Antibody design against a palmitoyl-protein hydrolase

The site on this palmitoyl-protein hydrolase posed a problem of mixed chemistry: nonpolar and aromatic side chains lay among exposed carboxylates, on short helices and loops. An antibody Fv had to cover the greasy patches without depriving nearby charges of water or polar partners. All structures and outcomes here were computed, and none came from an experiment.

Target sequence: MCFYIYIFSPFSIDKISKVTSPVLVIHGTEDEVIDFSHGLALYERCQRPVEPLWVEGAGHNDVELYGQYLERLKQFVAHEIVNL

Starting Fv: VH: EVQLQESGPSLVKPSQTLSLTCSVTGDSDRNKLYSWIRKFPGNKLEYMGYIYDSIITRYHPSLKSRISITRDTSKNQYYLQLNSVTTEDTATYYCARYYDDYWGQGTSVTVSS VL: DIVLTQSPATLSVTPGDSVSLSCRASQSVDDYLHWYQQKSHESPRLLIKYASTLASGIPSRFSGSGSGTDFTLSINSVETEDFGMYFCQQHMYFPHTFGGGTKLEIK

Predicted complex (target, then binder):
Amino acid sequence: MCFYIYIFSPFSIDKISKVTSPVLVIHGTEDEVIDFSHGLALYERCQRPVEPLWVEGAGHNDVELYGQYLERLKQFVAHEIVNL
Amino acid sequence: EVQLQESGPSLVKPSQTLSLTCSVTGDSDRNKLYSWIRKFPGNKLEYMGYIYDSIITRYHPSLKSRISITRDTSKNQYYLQLNSVTTEDTATYYCARYYDDYWGQGTSVTVSS
Amino acid sequence: DIVLTQSPATLSVTPGDSVSLSCRASQSVDDYLHWYQQKSHESPRLLIKYASTLASGIPSRFSGSGSGTDFTLSINSVETEDFGMYFCQQHMYFPHTFGGGTKLEIK
Repeated sequence: MCFYIYIFSPFSIDKISKVTSPVLVIHGTEDEVIDFSHGLALYERCQRPVEPLWVEGAGHNDVELYGQYLERLKQFVAHEIVNL
Repeated sequence: EVQLQESGPSLVKPSQTLSLTCSVTGDSDRNKLYSWIRKFPGNKLEYMGYIYDSIITRYHPSLKSRISITRDTSKNQYYLQLNSVTTEDTATYYCARYYDDYWGQGTSVTVSS
Repeated sequence: DIVLTQSPATLSVTPGDSVSLSCRASQSVDDYLHWYQQKSHESPRLLIKYASTLASGIPSRFSGSGSGTDFTLSINSVETEDFGMYFCQQHMYFPHTFGGGTKLEIK
């Protein structure tokens, strides 16, 4: 099982600290709705984080328009399927 | 063990630029937020802003027009520049590594004629 | 900006007493609330992170509780080294903000 977190709203630290599967955190570095530091806090509290994706230049709603987004998701899903 | 230490002038004249340095020893910069926080007379604390990975910065909205936070990775130092200071900028200034609680000892800055 | 209101402003106690300090946020900050101690002439020291997690090296007589808007720092059996200022800080929303502090002093 694998999880990824694309930040649309604030997410509880208590909830993320209880996730036992690998977690990919994805956040735009220019997000003016949910500040970048929120994604960093979630990443630092994960039990099993993978390398996060900080999308440089992306805002709150346009992360998925970046090629990095699809590439990182494909890599993450493929890696976790192989290691199941 | 990580240690942070602030340095810079203790007295700055109004309208000048306040420049402070945060020197970090004991660890490399490993995906952490480095922040500047100040404490005014009367024990009010203000989070001024942060820098992450040398390029991601965020500044308190009231300071955004006159603050700059930068980093020199070769010296493991972080810098605060605050332009056009007034007496209201008189405070003790701290640098901190956020989320894992390393703080400098603080440096007292007075803005006065 | 999120306003954090700490009460009481000053709390006078005798060593050995147990005390509770309050922090109230102007809107929900979920569990993104830290507690700091600051003694005279020292920098802040993290006591509690994320409302209830004891920071490394902090004695177990300190504990935190709450979520959302109402938070409590408890000190069971105050010791002489515990006197000083206590601040809460929220970091769910930017700018991160601090409460006005509670002074814990000897009666």

Residues are numbered sequentially along each chain, not by an antibody scheme. Each variant was built on the baseline, the best design up to that point, and compared with it.

Heavy-chain I56P replaced a CDR-H2 isoleucine that rested on target Thr29 and Phe36. Predicted binding was unchanged. Proline only grazed Thr29 and Glu30, but heavy-chain Ile55 took over the original contacts, probably offsetting the loss. The change was not kept.

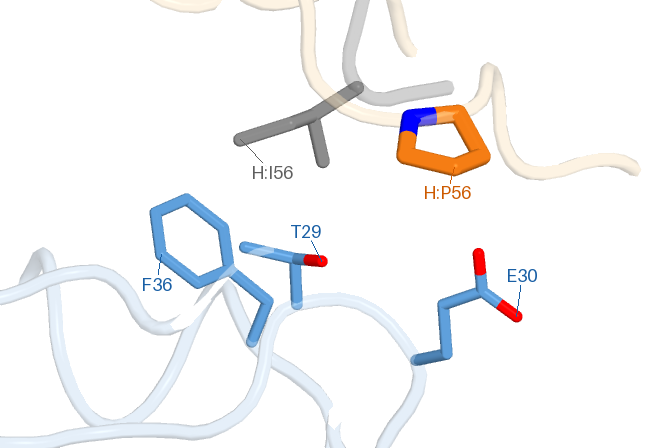
Heavy-chain I56P near target Thr29, Glu30 and Phe36, with the old side chain gray, the new one orange and target residues blue. The close-ups each come from a single predicted structure, whose polar contacts are dashed; the text follows the consensus of the predictions, so the two can differ.

Heavy-chain R58K altered an arginine that lay against target Asp35 and formed a salt bridge with it. This left predicted binding unchanged. Lysine preserved the bridge, suggesting that charge mattered more than shape, and the baseline retained arginine.

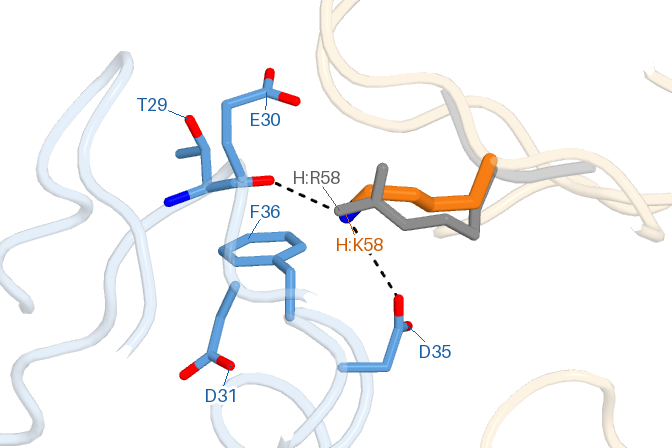
Heavy-chain R58K with target Asp35 and Phe36.

Heavy-chain I56F put an aromatic ring in place of the isoleucine touching target Thr29 and Phe36. Predicted binding was reduced. The ring reached the same residues, but light-chain Asp30 lost contact with target Ser12, so the added bulk may have shifted the whole Fv.

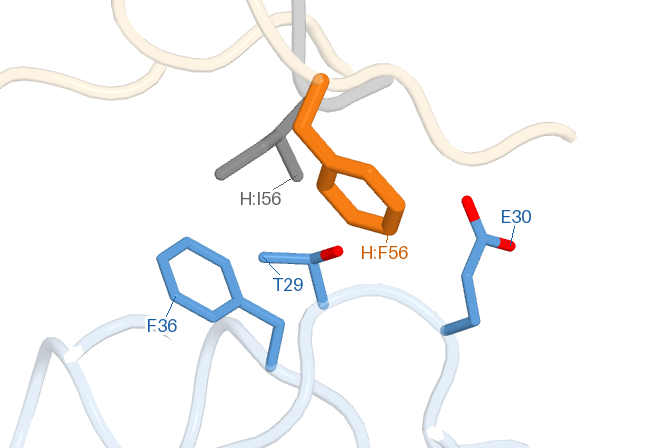
Heavy-chain I56F beside target Thr29 and Phe36.

Light-chain Y32R replaced a CDR-L1 tyrosine that covered target Ile13 and His38 and hydrogen-bonded to the Phe11 backbone. Predicted binding was sharply reduced, and no reliable complex emerged. A flexible cation was probably a poor substitute for a ring on this partly nonpolar patch.

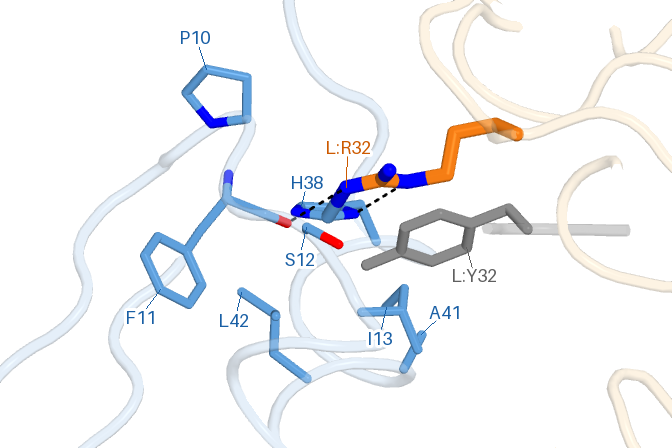
Light-chain Y32R with target Phe11, Ile13 and His38.

Heavy-chain Y50W enlarged a residue that touched target Asp35 and Ser37 and hydrogen-bonded to Asp35. The result was reduced predicted binding. Tryptophan kept the hydrogen bond but leaned on Phe36 instead of Ser37, and heavy-chain Ile56 lost Phe36. New CDR-L3 contacts with target Val33 and Asp35 apparently did not make up for the rearrangement.

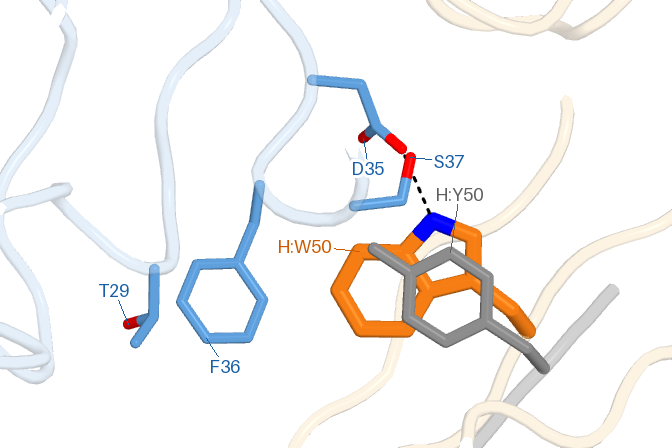
Heavy-chain Y50W among target Asp35, Phe36 and Ser37.

The next variant combined heavy-chain N31V/I56H with light-chain F94T/H96Y. In that order, the old residues grazed target Glu44, covered Thr29 and Phe36, touched Asp35, and hydrogen-bonded to Ser37. Predicted binding was reduced. Val31 met Glu44, Thr94 stayed on Asp35, and His56 and Tyr96 added hydrogen bonds to the Thr29 backbone and Asp35, respectively. Light-chain Asp30 again lost target Ser12, but no single change could be blamed.

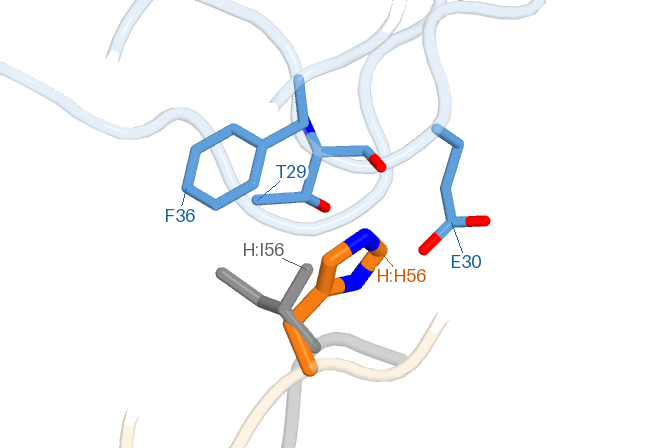
Heavy-chain I56H with target Thr29 and Phe36.

Heavy-chain I55V shortened a side chain that only brushed target Glu56. Predicted binding stayed unchanged. Valine was just as peripheral, which likely explained the indifference, and it was not adopted.

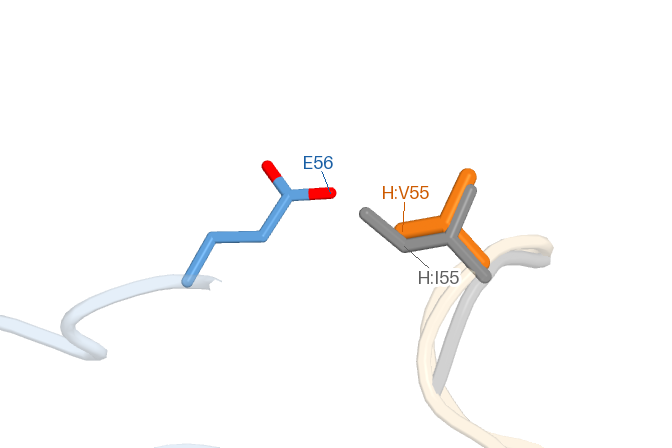
Heavy-chain I55V near target Glu56.

Heavy-chain I56V removed one carbon from the isoleucine on target Thr29 and Phe36. Predicted binding improved, and this became the baseline. Valine held both contacts, while heavy-chain Ile55 reached target Trp54 and heavy-chain Tyr99 hydrogen-bonded to the Ala41 backbone. The smaller branched group may have let the loops settle closer.

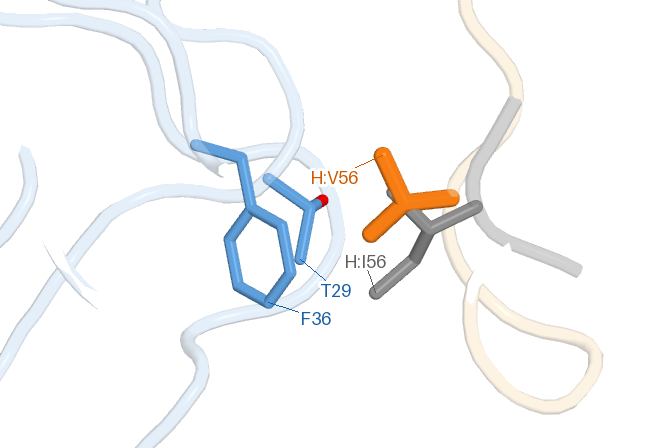
Heavy-chain I56V against target Thr29 and Phe36.

Heavy-chain Y50R replaced the tyrosine on target Asp35 and Ser37, which by then hydrogen-bonded to both Asp35 and the Ser37 backbone. Predicted binding was greatly reduced, with no dependable pose. Although arginine can pair with aspartate, in these surroundings it apparently could not stand in for the ring.

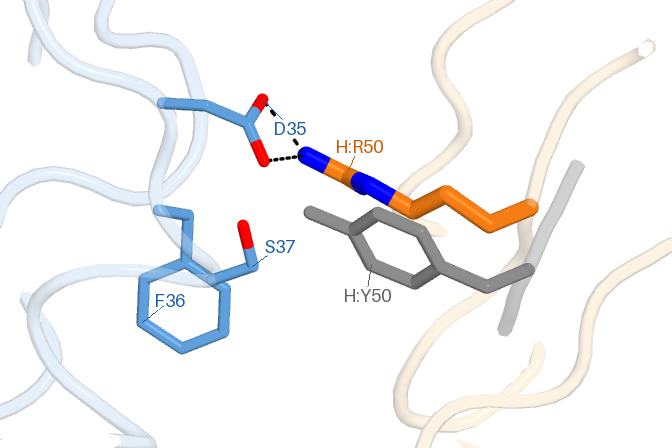
Heavy-chain Y50R with target Asp35, Phe36 and Ser37.

Light-chain D31Y replaced an aspartate that touched target Ile13 and hydrogen-bonded to Ser12 and the backbone of Ile13 and Asp14. Predicted binding came out unchanged. Tyrosine lay on Ile13 and Asp14, while light-chain Asp30 picked up the bonds to Ser12 and Ile13, probably compensating. The baseline kept Asp31.

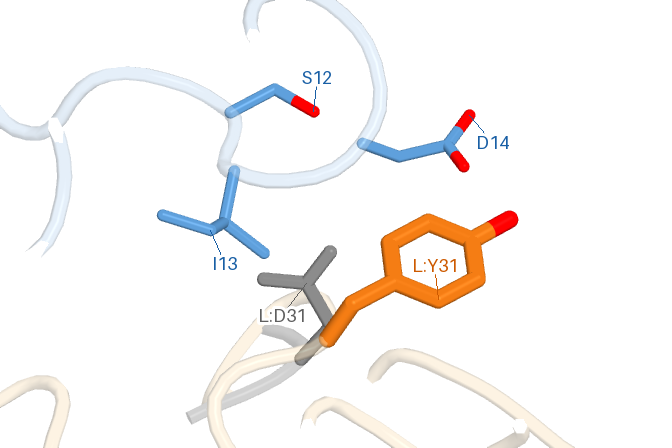
Light-chain D31Y beside target Ser12, Ile13 and Asp14.

Heavy-chain Y99P replaced the CDR-H3 tyrosine that contacted target Ala41 and Glu44 and bonded to the Ala41 backbone. Predicted binding was improved, and the change was carried forward. Proline sat on Leu40, Ala41 and Glu44. In CDR-H1, Arg30 gained a salt bridge to target Glu51, and Asn31 touched Tyr43 and hydrogen-bonded to Trp54. A compact, rigid residue seemed to suit this helix face, outweighing lost contacts from heavy-chain Tyr50 to the Ser37 backbone and from Ile55 to Trp54.

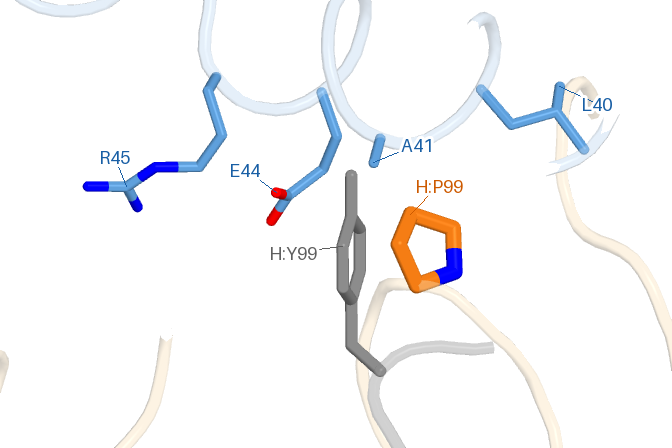
Heavy-chain Y99P against target Leu40, Ala41 and Glu44.

Heavy-chain L33P/Y52R was paired with light-chain Y32I/F94Y. Leu33 had touched target Ser37 and Leu40, and Tyr52 had covered Phe36, Leu40 and Trp54, hydrogen-bonding to the last. Tyr32 had engaged Ile13 and His38, and Phe94 had met Asp35. Predicted binding was severely reduced, and the Fv could not be placed with confidence. Disturbing both hydrophobic patches at once was a plausible cause.

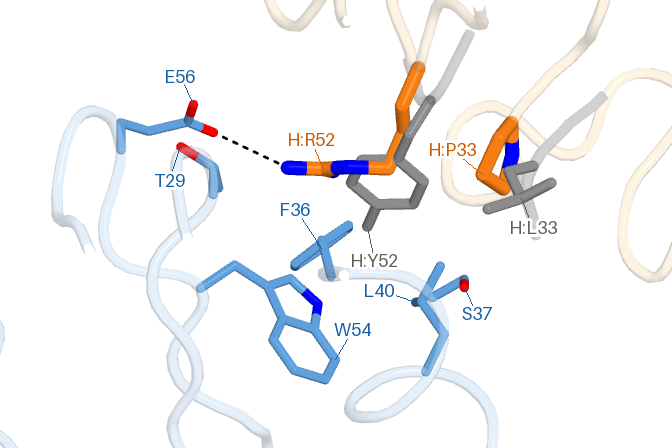
Heavy-chain L33P/Y52R with target Phe36, Ser37, Leu40 and Trp54.

Heavy-chain K32I/Y50N/I55L/Y98L altered a lysine grazing target Leu40 and Glu44, the tyrosine on Asp35 and Ser37, an isoleucine on Glu56, and a tyrosine on Ser37 and Ala41. Here predicted binding was strongly reduced, leaving no trustworthy pose. Losing two rings around Ser37 may have been responsible, though neither loss was isolated.

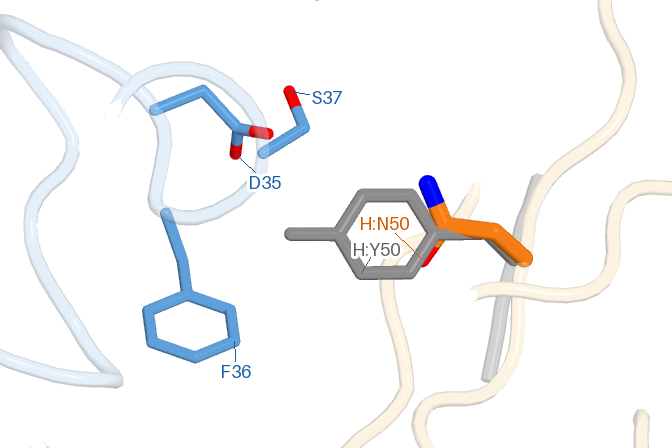
Heavy-chain Y50N near target Asp35 and Ser37, with the variant laid onto the earlier design's pose.

Heavy-chain R30P/N31K came with light-chain D31A/Y32W. The heavy-chain pair had engaged target Glu51, Tyr43 and Trp54, and the light-chain pair Ser12 through Asp14 and His38. Overall, predicted binding was unchanged. Pro30, Lys31 and Ala31 made little or no contact, but Trp32 spread over Ile13, His38, Ala41 and Leu42, and light-chain Thr53 hydrogen-bonded to target Arg45. These gains may have balanced the losses, and the baseline stood.

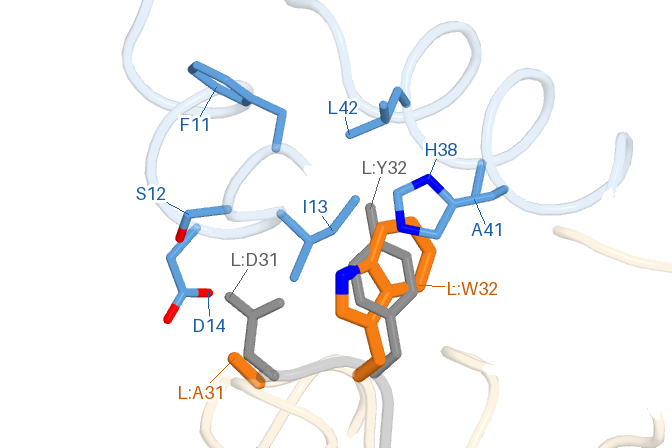
Light-chain D31A/Y32W with target Ile13, Asp14, His38, Ala41 and Leu42.

Heavy-chain N31D/Y50I/Y98H was combined with light-chain F94Y. Asn31 had engaged target Tyr43 and Trp54, Tyr50 Asp35 and Ser37, Tyr98 Ser37 and Ala41, and Phe94 Asp35. Predicted binding was reduced by a wide margin. All three new heavy-chain residues largely left the surface, and the Glu51 bridge disappeared. Tyr94 reached target Glu32 and Val33, and new salt bridges formed to Glu30 and Glu32, suggesting that the Fv had drifted toward the acidic loop at the expense of the helix.

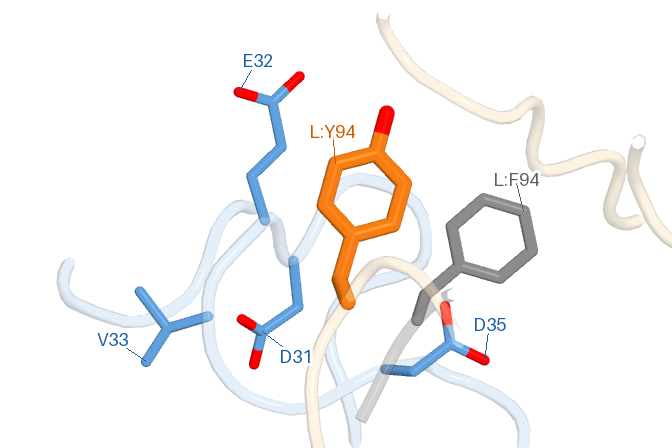
Light-chain F94Y beside target Glu32, Val33 and Asp35.

Heavy-chain R30L/Y52R/V56T/Y98W replaced the partner of target Glu51, the ring on Phe36, Leu40 and Trp54, the valine on Thr29 and Phe36, and the ring on Ser37 and Ala41. Predicted binding was heavily reduced, without a credible complex. Arg52 again placed charge at a hydrophobic patch, a likely but unproven contributor.

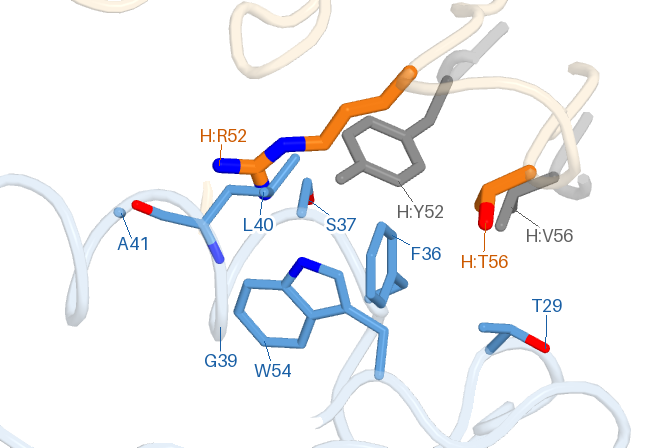
Heavy-chain Y52R/V56T near target Thr29, Phe36, Leu40 and Trp54, with the variant laid onto the earlier design's pose.

Heavy-chain Y50R/D53G was joined by light-chain Y32W/H96F. Tyr50 had engaged target Asp35 and Ser37, Asp53 had no stable contact, Tyr32 had engaged Ile13 and His38, and His96 had hydrogen-bonded to Ser37. Predicted binding improved, and all four changes were kept. Arg50 formed a salt bridge with Asp35, Phe96 rested against Asp35, Trp32 covered Ile13, His38 and Ala41, and Gly53 remained out of contact. Heavy-chain Arg58 also reached target Glu32 and light-chain Thr53 bonded to Arg45, although heavy-chain Tyr52 lost its bond to Trp54 and Val56 left Phe36. Since Y50R alone had sharply reduced predicted binding, it probably depended on its new surroundings, perhaps Phe96 supplying a ring near Asp35.

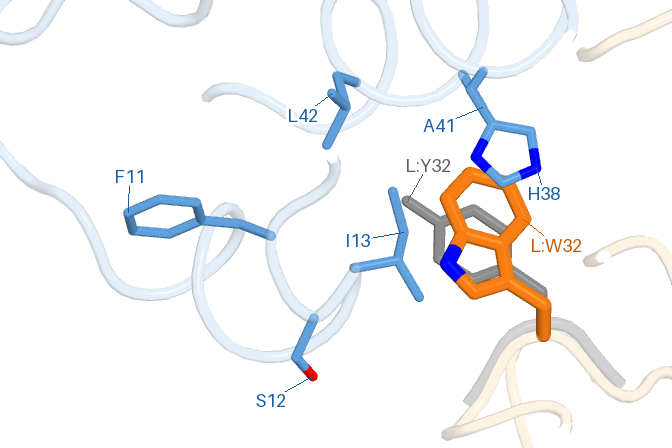
Light-chain Y32W against target Ile13, His38 and Ala41.

That variant was the best overall, with a confidently modelled interface and predicted binding greatly improved over the start. It carried heavy-chain Y50R/D53G/I56V/Y99P and light-chain Y32W/H96F.

Final Fv: VH: EVQLQESGPSLVKPSQTLSLTCSVTGDSDRNKLYSWIRKFPGNKLEYMGRIYGSIVTRYHPSLKSRISITRDTSKNQYYLQLNSVTTEDTATYYCARYPDDYWGQGTSVTVSS VL: DIVLTQSPATLSVTPGDSVSLSCRASQSVDDWLHWYQQKSHESPRLLIKYASTLASGIPSRFSGSGSGTDFTLSINSVETEDFGMYFCQQHMYFPFTFGGGTKLEIK

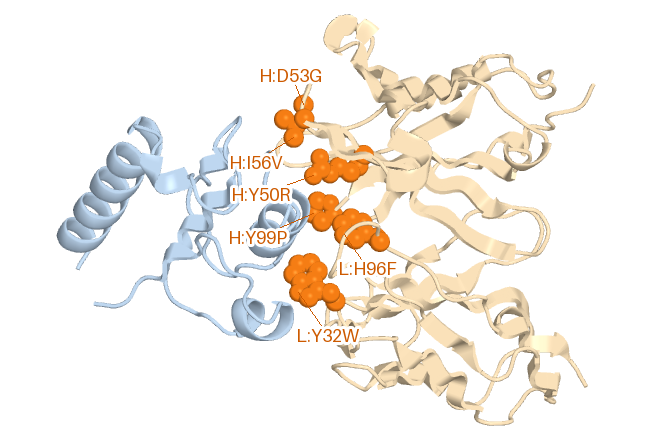
The final complex, with the target pale blue, the binder pale orange and side chains that differ from the start as orange spheres.

The predictions favored an aromatic residue at light-chain 32 over target Ile13 and His38, and heavy-chain Leu33, Tyr52 and Tyr98 along the helix from Phe36 to Ala41, though those three were only altered in combinations. Compact side chains suited heavy-chain 56 and 99, with valine by target Thr29 and proline on Leu40, Ala41 and Glu44. Target Asp35 was well served by a cation at heavy-chain 58 and by tyrosine at heavy-chain 50, or by arginine there with its accompanying changes. Polar contacts to target Ser12 and Glu51 appeared replaceable. The predictions argued against large rings at heavy-chain 56, tryptophan at heavy-chain 50, arginine on the hydrophobic patches, and trading helix packing for salt bridges at the rim.